The target is an enzyme of the cupin superfamily from Gammaproteobacteria, and the sequence shown may be just one domain of it. The site lies mostly on strands, where aromatic and aliphatic side chains sit alongside acidic ones, with further acidic residues in the adjoining loops. The binder is a 125-residue nanobody. All structures here are models, and every verdict on binding is a prediction drawn from the modeled interface rather than a measurement.

Target sequence: MPEIKIVKNPTEDFLKQIGVASWETWDCPVTEFRLDFDETEKAYILEGEIVVTPDGAASVTIVPGDYVEFPAGLKSMWRVTKQLKKHYSYD

Starting nanobody: QVQLQESGGGTVQPGGSLKLSCSAAPEFFSMFLAMGWFRQAPGQEREFVAGIRLSGGSTYYADSVKGRFTISRDNAMNAVYLQMNSVKAEDTAVYYCAARVSGRIIRPAELYNYWGQGTQVTVSS

Computed backbone of the complex, before any changes:
Amino acid sequence: MPEIKIVKNPTEDFLKQIGVASWETWDCPVTEFRLDFDETEKAYILEGEIVVTPDGAASVTIVPGDYVEFPAGLKSMWRVTKQLKKHYSYD
Amino acid sequence: QVQLQESGGGTVQPGGSLKLSCSAAPEFFSMFLAMGWFRQAPGQEREFVAGIRLSGGSTYYADSVKGRFTISRDNAMNAVYLQMNSVKAEDTAVYYCAARVSGRIIRPAELYNYWGQGTQVTVSS
């Protein structure tokens, strides 16, 4: 099973090294939807809160300051509980 | 639920033009990474017509419409458009707008998260 990787409050050096500031942003209102990943997404959460429930697994709550990797092949339900803003990139 | 609203369908003569529009409420439009137009004629499978990545603006077309149709986005209007020029009888179909919230692949319909209800385009003398 592909697993969500979460790094809480990574260092500024780490964020600079991977270039987060140049990544695109994504905004999402409070809502729910299924999200199946065909590519690995790297994300850094700027605002909001989301509960991601992988199929057949326990949910995880993702908050501002989290660096996250959503692996290719992940099938999940997203519940955005506070209006979300994130940087994201596909390798 | 997110609602995509299509407009602009109707009857047009061969060689004529139509412009289709697809919009959503501003708060939902911000979550879309790509939008596309698909069409379905009676007895046929739904087929890709055109798509656009909303970041960067890259556009994609089915070979059957290249040079005749143009997909575009209006930054201010939370909308995408399909300009249909030099229309042919073969373009008669229900046209669907669709939106995708993740990923970069544009052509397979099964990757799109949200769909409009469709608007009929009929090319007739």
């Amino acid at each position: 099973m592909p697993e969500i990787k979460i790094v809480k409050n990574p260092t500024e050096d780490f964020l600079k090294q991977i270039g987060v500031a140049s990544w695109e942003t994504w905004d999402c209102p409070v809502t729910e939807f299924r999200l199946d990943f065909d590519e690995t997404e790297k994300a850094y959460i700027l605002e909001g809160e989301i509960v991601v429930t992988p199929d057949g697994a326990a949910s995880v709550t993702i908050v501002p300051g989290d660096y996250v990797e959503f692996p290719a092949g992940l099938k999940s339900m997203w519940r955005v509980t506070k209006q979300l803003k994130k940087h994201y990139s596909y390798d | 639920q997110v609602q995509l609203q299509e407009s602009g369908g109707g009857t047009v003569q061969p060689g004529g033009s139509l412009k289709l529009s697809c919009s959503a409420a501003p708060e939902f439009f911000s979550m879309f990474l790509a939008m596309g137009w698909f069409r379905q004629a009676p007895g046929q499978e739904r087929e890709f017509v055109a798509g656009i990545r909303l970041s960067g603006g890259s556009t994609y077309y089915a070979d059957s419409v290249k040079g005749r149709f143009t997909i575009s986005r209006d930054n201010a209007m939370n909308a995408v458009y399909l300009q249909m020029n030099s229309v042919k009888a073969e373009d008669t179909a229900v046209y669907y707008c669709a939106a995708r919230v993740s990923g970069r692949i544009i052509r397979p319909a099964e990757l799109y998260n949200y769909w409009g209800q469709g608007t009929q385009v009929t090319v007739s003398s």

Numbering runs sequentially along each chain, with no antibody scheme. At the start, CDR1 covers the target's W26 to P29 and reaches F33 and Y88, while CDR2 hydrogen bonds to E24. CDR3 rests on the target's F33, L35 and Y90 and forms salt bridges with D38 and E39. Mutations are always in the nanobody, and each round is compared with the baseline, the best design so far.

The first round, S30I+V101I, is predicted to boost binding. In CDR1, I30 lies against the target's D27, replacing the serine's hydrogen bond to that residue's backbone, and the neighboring M31 also gives up a backbone bond to D27. In CDR3, the larger I101 keeps the valine's contact with the target's F33 and extends to L35. Added nonpolar contact plausibly outweighs the lost bonds, though neither mutation can be credited alone. Both enter the baseline.

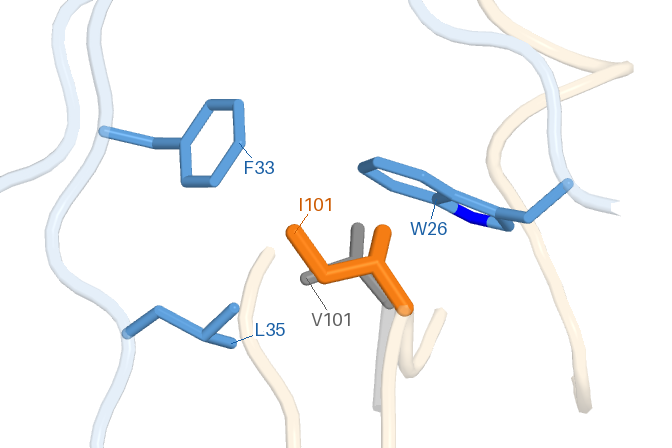
V101I beside the target's W26, F33 and L35, with the old side chain in gray, the new one in orange and target residues in blue. Each close-up shows one of several predicted models, with close polar atoms joined by dashes; only those that persist from model to model count as bonds in the text.

S102G+L111I, both in CDR3, is strongly disfavored by the calculation. The serine sits against the target's L35, whereas glycine only grazes L35 and Y90. I111 loses the leucine's light touch on D38. Glycine removes surface and may loosen the loop, but the two effects are not separated here.

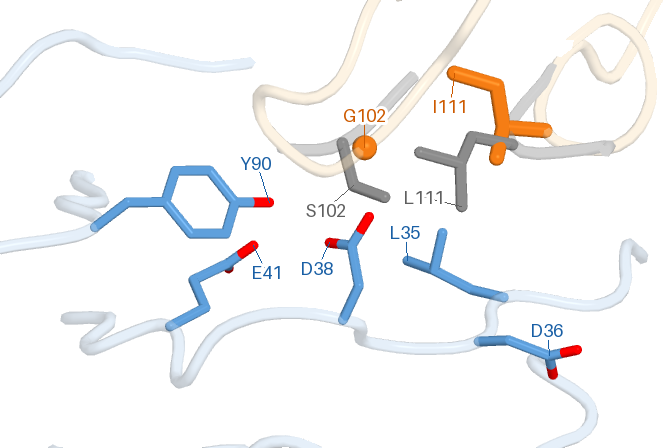
S102G+L111I with the target's L35, D36, D38, E41 and Y90.

With I30M+S102G, the nanobody is expected to be a much weaker binder. The baseline has I30 against the target's D27 and S102 against L35, but the mutant cannot be placed reliably, so its contacts cannot be read. The recurrence of S102G casts suspicion on the glycine without clearing the methionine.

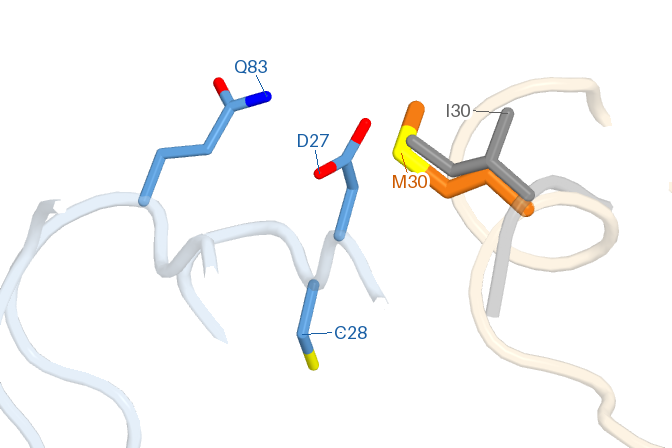
I30M near the target's D27, C28 and Q83.

M31T in CDR1 is computed to be highly unfavorable. The methionine stretches across the target's C28, P29 and F33 while its backbone hydrogen bonds to W26. Threonine keeps that bond and touches W26 and C28, but no longer reaches P29 or F33. A short, branched side chain seems unable to fill this largely nonpolar patch.

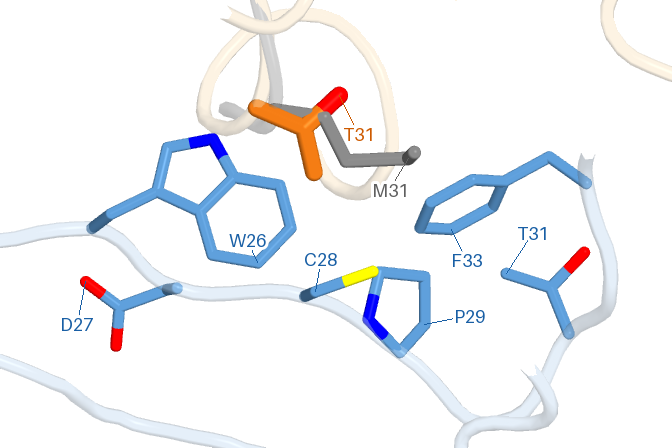
M31T among the target's W26, C28, P29 and F33.

The calculation also strongly disfavors I101P. Proline retains the isoleucine's contact with the target's F33 but loses L35, and the binder's M31 leaves F33. New hydrogen bonds appear, from the backbone at 101 to the target's W26 and from S102 to E41 and Y90, and I105 settles against D38. These gains apparently cannot repay the lost nonpolar contact and the constraint proline puts on the loop.

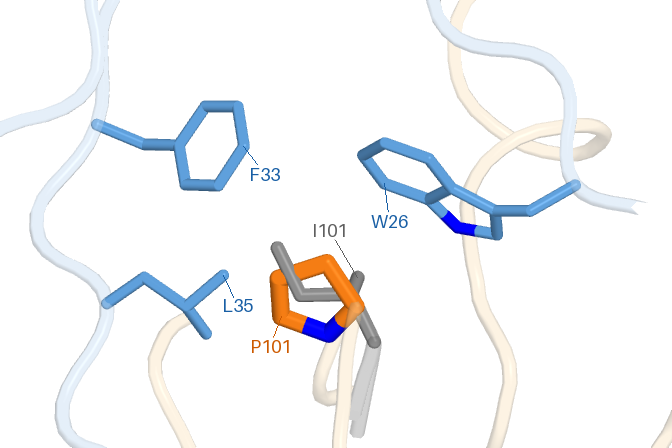
I101P with the target's W26, F33 and L35.

I101V+G103K is predicted to diminish binding sharply. In the baseline, I101 spans the target's F33 and L35 and the backbone of G103 hydrogen bonds to Y90, while the mutant yields no trustworthy model of the complex. Since the starting design docks with valine at 101, the lysine in this stretch of CDR3 is the likelier cause.

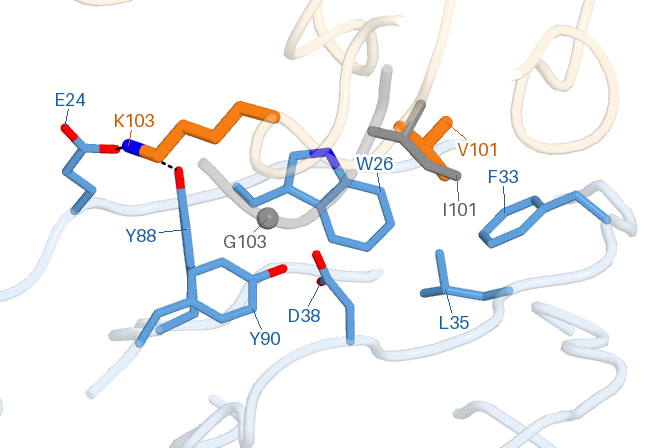
I101V+G103K with the target's W26, F33, L35, Y88 and Y90.

L33P in CDR1 is expected to give a far weaker binder. Leucine touches both W26 and Y88 of the target, and proline reaches only W26. Elsewhere the binder gains contacts with E24, W26 and E41, but its R104 loses a backbone hydrogen bond to E39. The leucine probably matters both for bridging the aromatic rings and for holding the surrounding loops in shape.

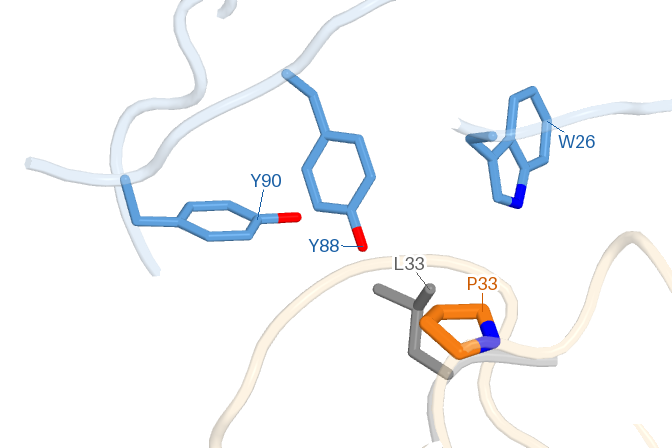
L33P beside the target's W26, Y88 and Y90.

L111N is computed to be very unfavorable. The leucine only brushes the target's D38, and asparagine forms a hydrogen bond with it, so the contacts do not explain the result. Perhaps the leucine supports the fold of CDR3, a job that a polar side chain would do poorly.

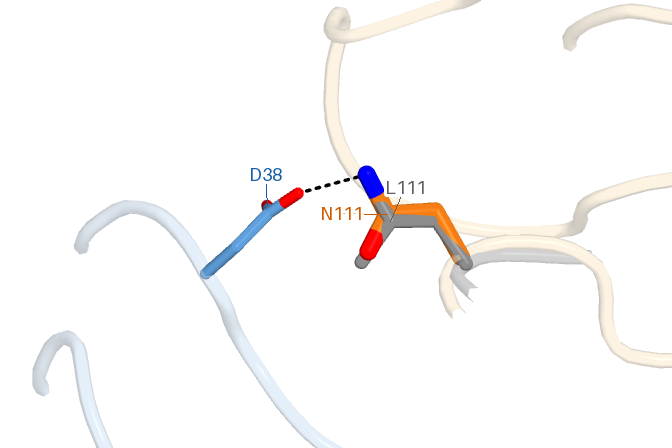
L111N next to the target's D38.

I105N+P108R, again in CDR3, is favored by the calculation. N105 skims the target's D38 and E39 just as the isoleucine does, and neither proline nor arginine at 108 makes a lasting contact. Direct contacts offer no explanation, though a more polar, more positive loop may suit this acidic edge of the site. The pair is carried forward.

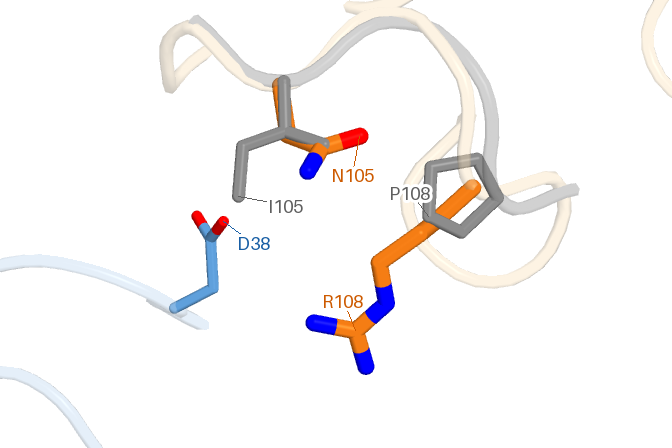
I105N+P108R near the target's D38.

F28L+S55F is predicted to diminish binding greatly. In CDR1, leucine loses the phenylalanine's contact with the target's P29. In CDR2, the serine's hydrogen bond to E24 gives way to a glancing contact from F55. An aromatic ring is a poor partner for a carboxylate, but this round alone cannot apportion the loss.

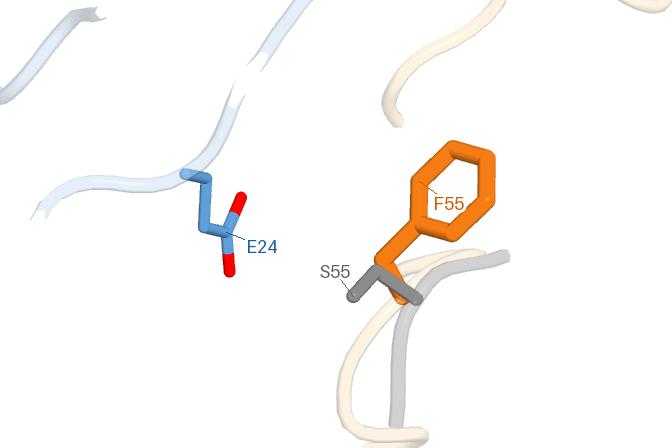
S55F beside the target's E24.

The S102N mutant is expected to be a stronger binder. Asparagine keeps the serine's contact with the target's L35 and adds a hydrogen bond to the backbone of D36. Its longer side chain presumably reaches the strand without sacrificing the existing fit, whereas glycine has nothing to offer either residue. N102 joins the baseline.

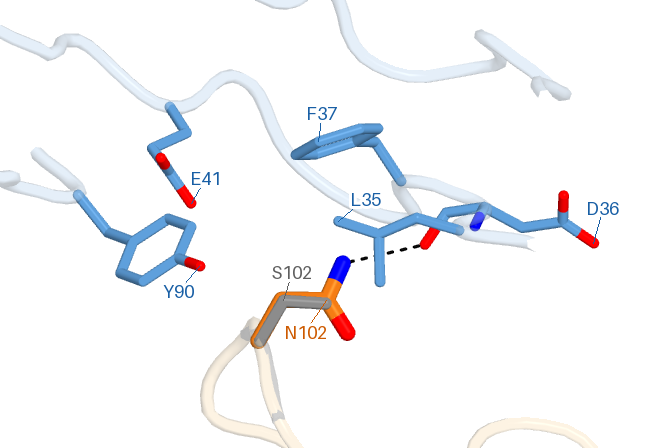
S102N with the target's L35, D36, F37, E41 and Y90.

R104F+L111Y is heavily disfavored by the calculation. Phenylalanine preserves the backbone hydrogen bond to the target's E39 and the contact with Y90, but loses the arginine's salt bridge and side-chain contact with E39. Y111 rests against D38, as the leucine now does in the baseline. The missing charge pair is the obvious suspect, although position 111 has already proved sensitive.

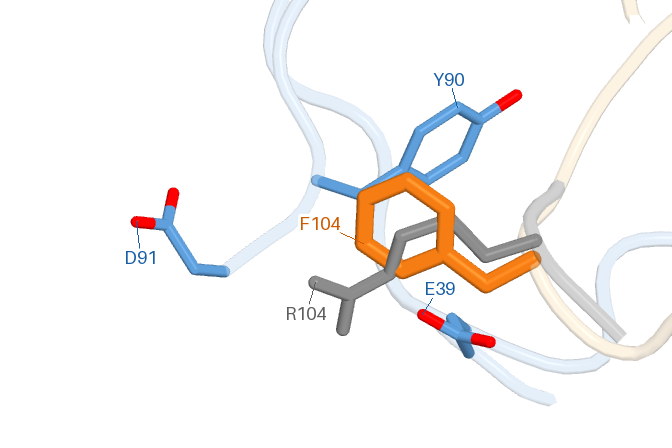
R104F with the target's E39, Y90 and D91.

G103Y is computed to be strongly unfavorable. Tyrosine lies against the target's Y88 and Y90, but the glycine's backbone hydrogen bond to Y90 disappears. The binder's N102 lets go of L35 and D36 and bonds to Y90 instead, M31 trades F33 for W26, and R53 pairs with E24. It looks as though a side chain at 103 can be accommodated only by displacing the loop.

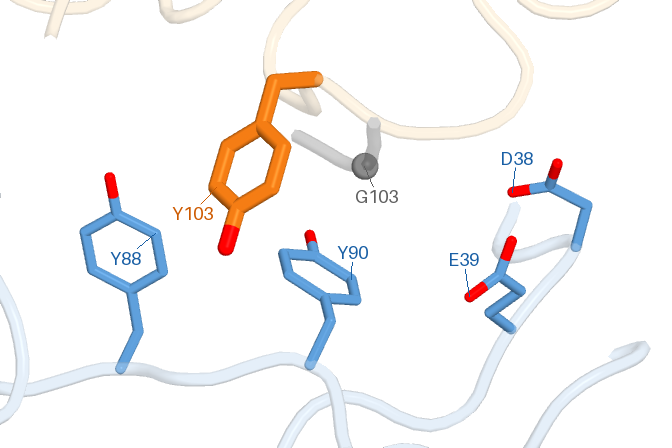
G103Y among the target's D38, E39, Y88 and Y90.

F28Y leaves predicted binding essentially unchanged. Tyrosine rests on the target's P29 just as phenylalanine does, and the extra hydroxyl finds no evident partner. The baseline keeps F28.

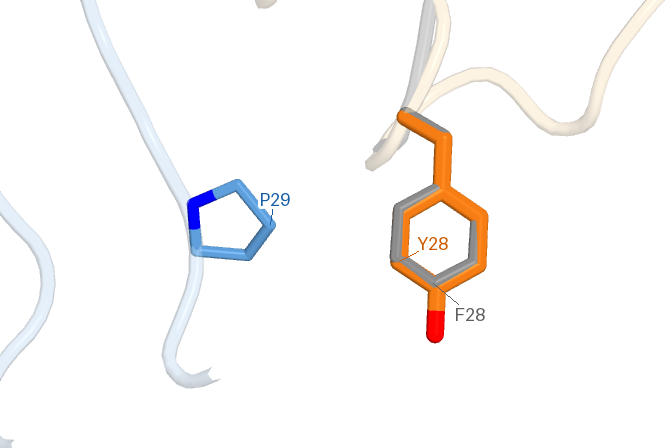
F28Y beside the target's P29.

The calculation is similarly indifferent to F28D, which is not adopted. Aspartate loses the contact with the target's P29, and the binder's M31 slips off F33, with no clear penalty. The ring at 28 thus seems dispensable, which points to S55F as the more probable liability in F28L+S55F. It also suggests that losing F33 is not the whole explanation for M31T.

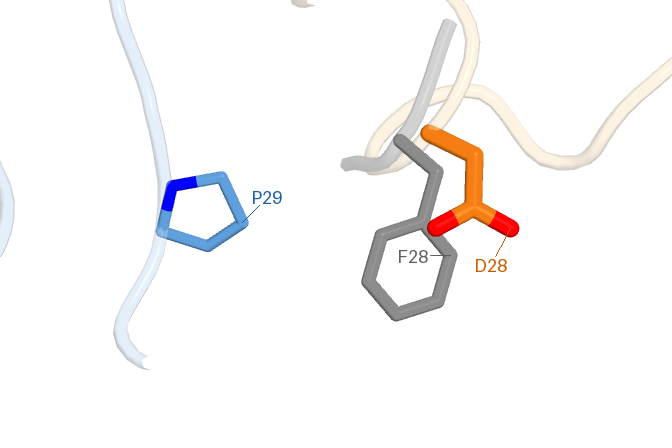
F28D near the target's P29.

M31Y+N105H is predicted to diminish binding. Tyrosine keeps the methionine's contacts and adds the target's W26 side chain and T31, while H105 in CDR3 leans on E39, which the asparagine only skims. However, the binder's F28, I30 and I101 lose their respective contacts with P29, D27 and W26. The ring may crowd its neighbors off the surface, though the histidine could share the blame.

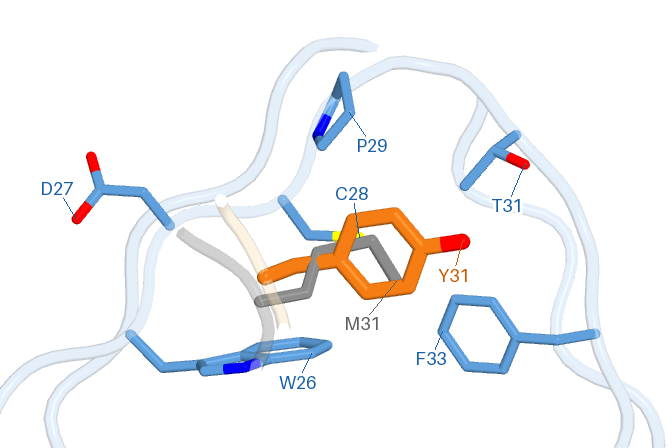
M31Y among the target's W26, C28, P29, T31 and F33.

A much weaker binder is expected from M31K+L111R. Lysine retains the backbone bond to the target's W26 and the contact with C28, but loses P29 and F33. R111 gains a salt bridge to D38 while the binder's R100 loses its own, so one arginine merely replaces another. R53 and R104 pick up polar contacts as F28 leaves P29 and I101 leaves W26. Placing charges where two nonpolar side chains sat probably costs more than the new bonds return.

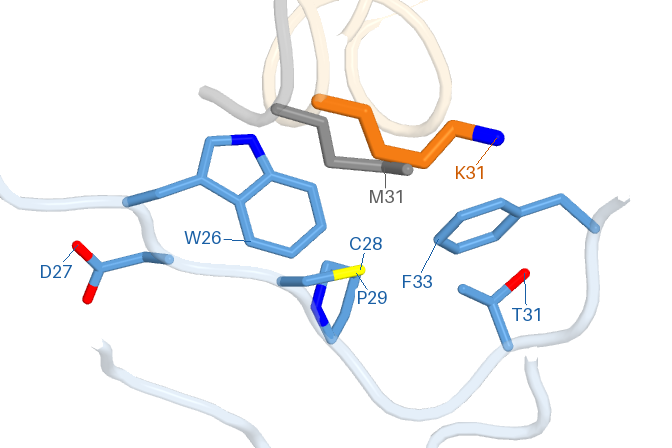
M31K with the target's W26, C28, P29 and F33.

G103E+Y114F, both in CDR3, is computed to be very unfavorable. Glutamate loses the glycine's backbone bond to the target's Y90 and scarcely reaches Y88, while F114 meets the target's F33 more firmly than the tyrosine does. The binder's N102 again abandons L35 and D36 for Y90, and I30 leaves D27. The resemblance to G103Y implicates the side chain at 103, whose negative charge is also unlikely to suit this acidic site.

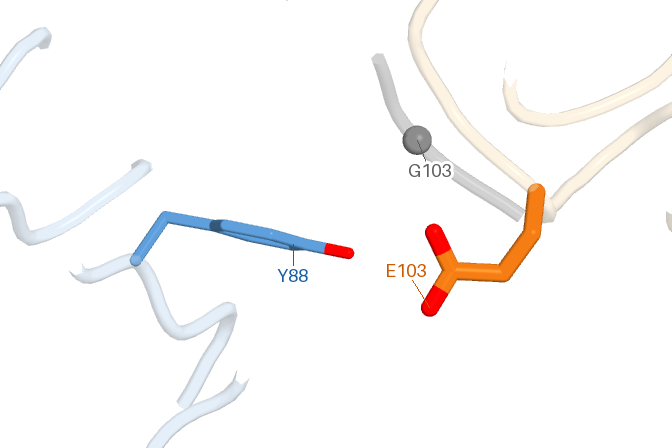
G103E near the target's Y88, with the old binder laid onto the new pose.

M31F+I101L is disfavored by the calculation. Phenylalanine keeps the methionine's contacts and adds the target's W26 side chain, while L101 holds F33 and L35 but loses W26. The binder's N113 gains a hydrogen bond to the backbone of R34, and I30 comes away from D27, as it does with tyrosine at 31. A ring may fit less well than flexible methionine, but the leucine's share is unresolved.

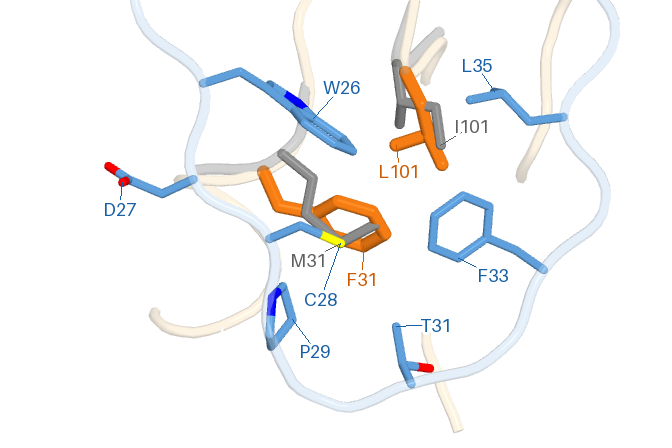
M31F+I101L with the target's W26, C28, P29, F33 and L35.

The best design overall is the baseline set by S102N, carrying S30I+V101I+S102N+I105N+P108R. It is expected to be a much stronger binder than the starting nanobody, and its interface is modeled with confidence.

Final nanobody: QVQLQESGGGTVQPGGSLKLSCSAAPEFFIMFLAMGWFRQAPGQEREFVAGIRLSGGSTYYADSVKGRFTISRDNAMNAVYLQMNSVKAEDTAVYYCAARINGRNIRRAELYNYWGQGTQVTVSS

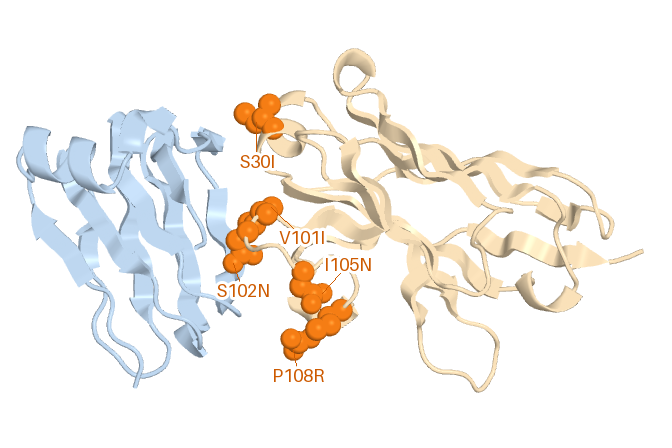
The final complex, with the target in pale blue, the binder in pale orange and the side chains that differ from the start as orange spheres.

For this target, the predictions favor aliphatic side chains over the nonpolar center of the site. That means methionine at binder position 31 across the target's C28, P29 and F33, leucine at 33 against W26 and Y88, and isoleucine at 101 against W26, F33 and L35. Isoleucine at 30, beside D27, is favored in combination with I101. Along CDR3, they favor asparagine at 102 to reach the backbone of D36, glycine at 103 with its backbone bond to Y90, and leucine at 111. At the acidic rim, the best model keeps R100 paired with the target's D38, R104 with E39 and S55 with E24, and it includes N105 and R108 as a pair. Position 28 accepts either a ring or an aspartate.

The predictions argue against proline at 33 or 101, threonine at 31, asparagine at 111 and, in every variant tried, a side chain at 103. Glycine at 102, lysine or a ring at 31, and phenylalanine at 55 or 104 also look unpromising, though each appears only alongside another mutation. Extra hydrogen bonds or salt bridges bring no computed gain here when they come at the expense of the nonpolar fit or the seating of CDR3.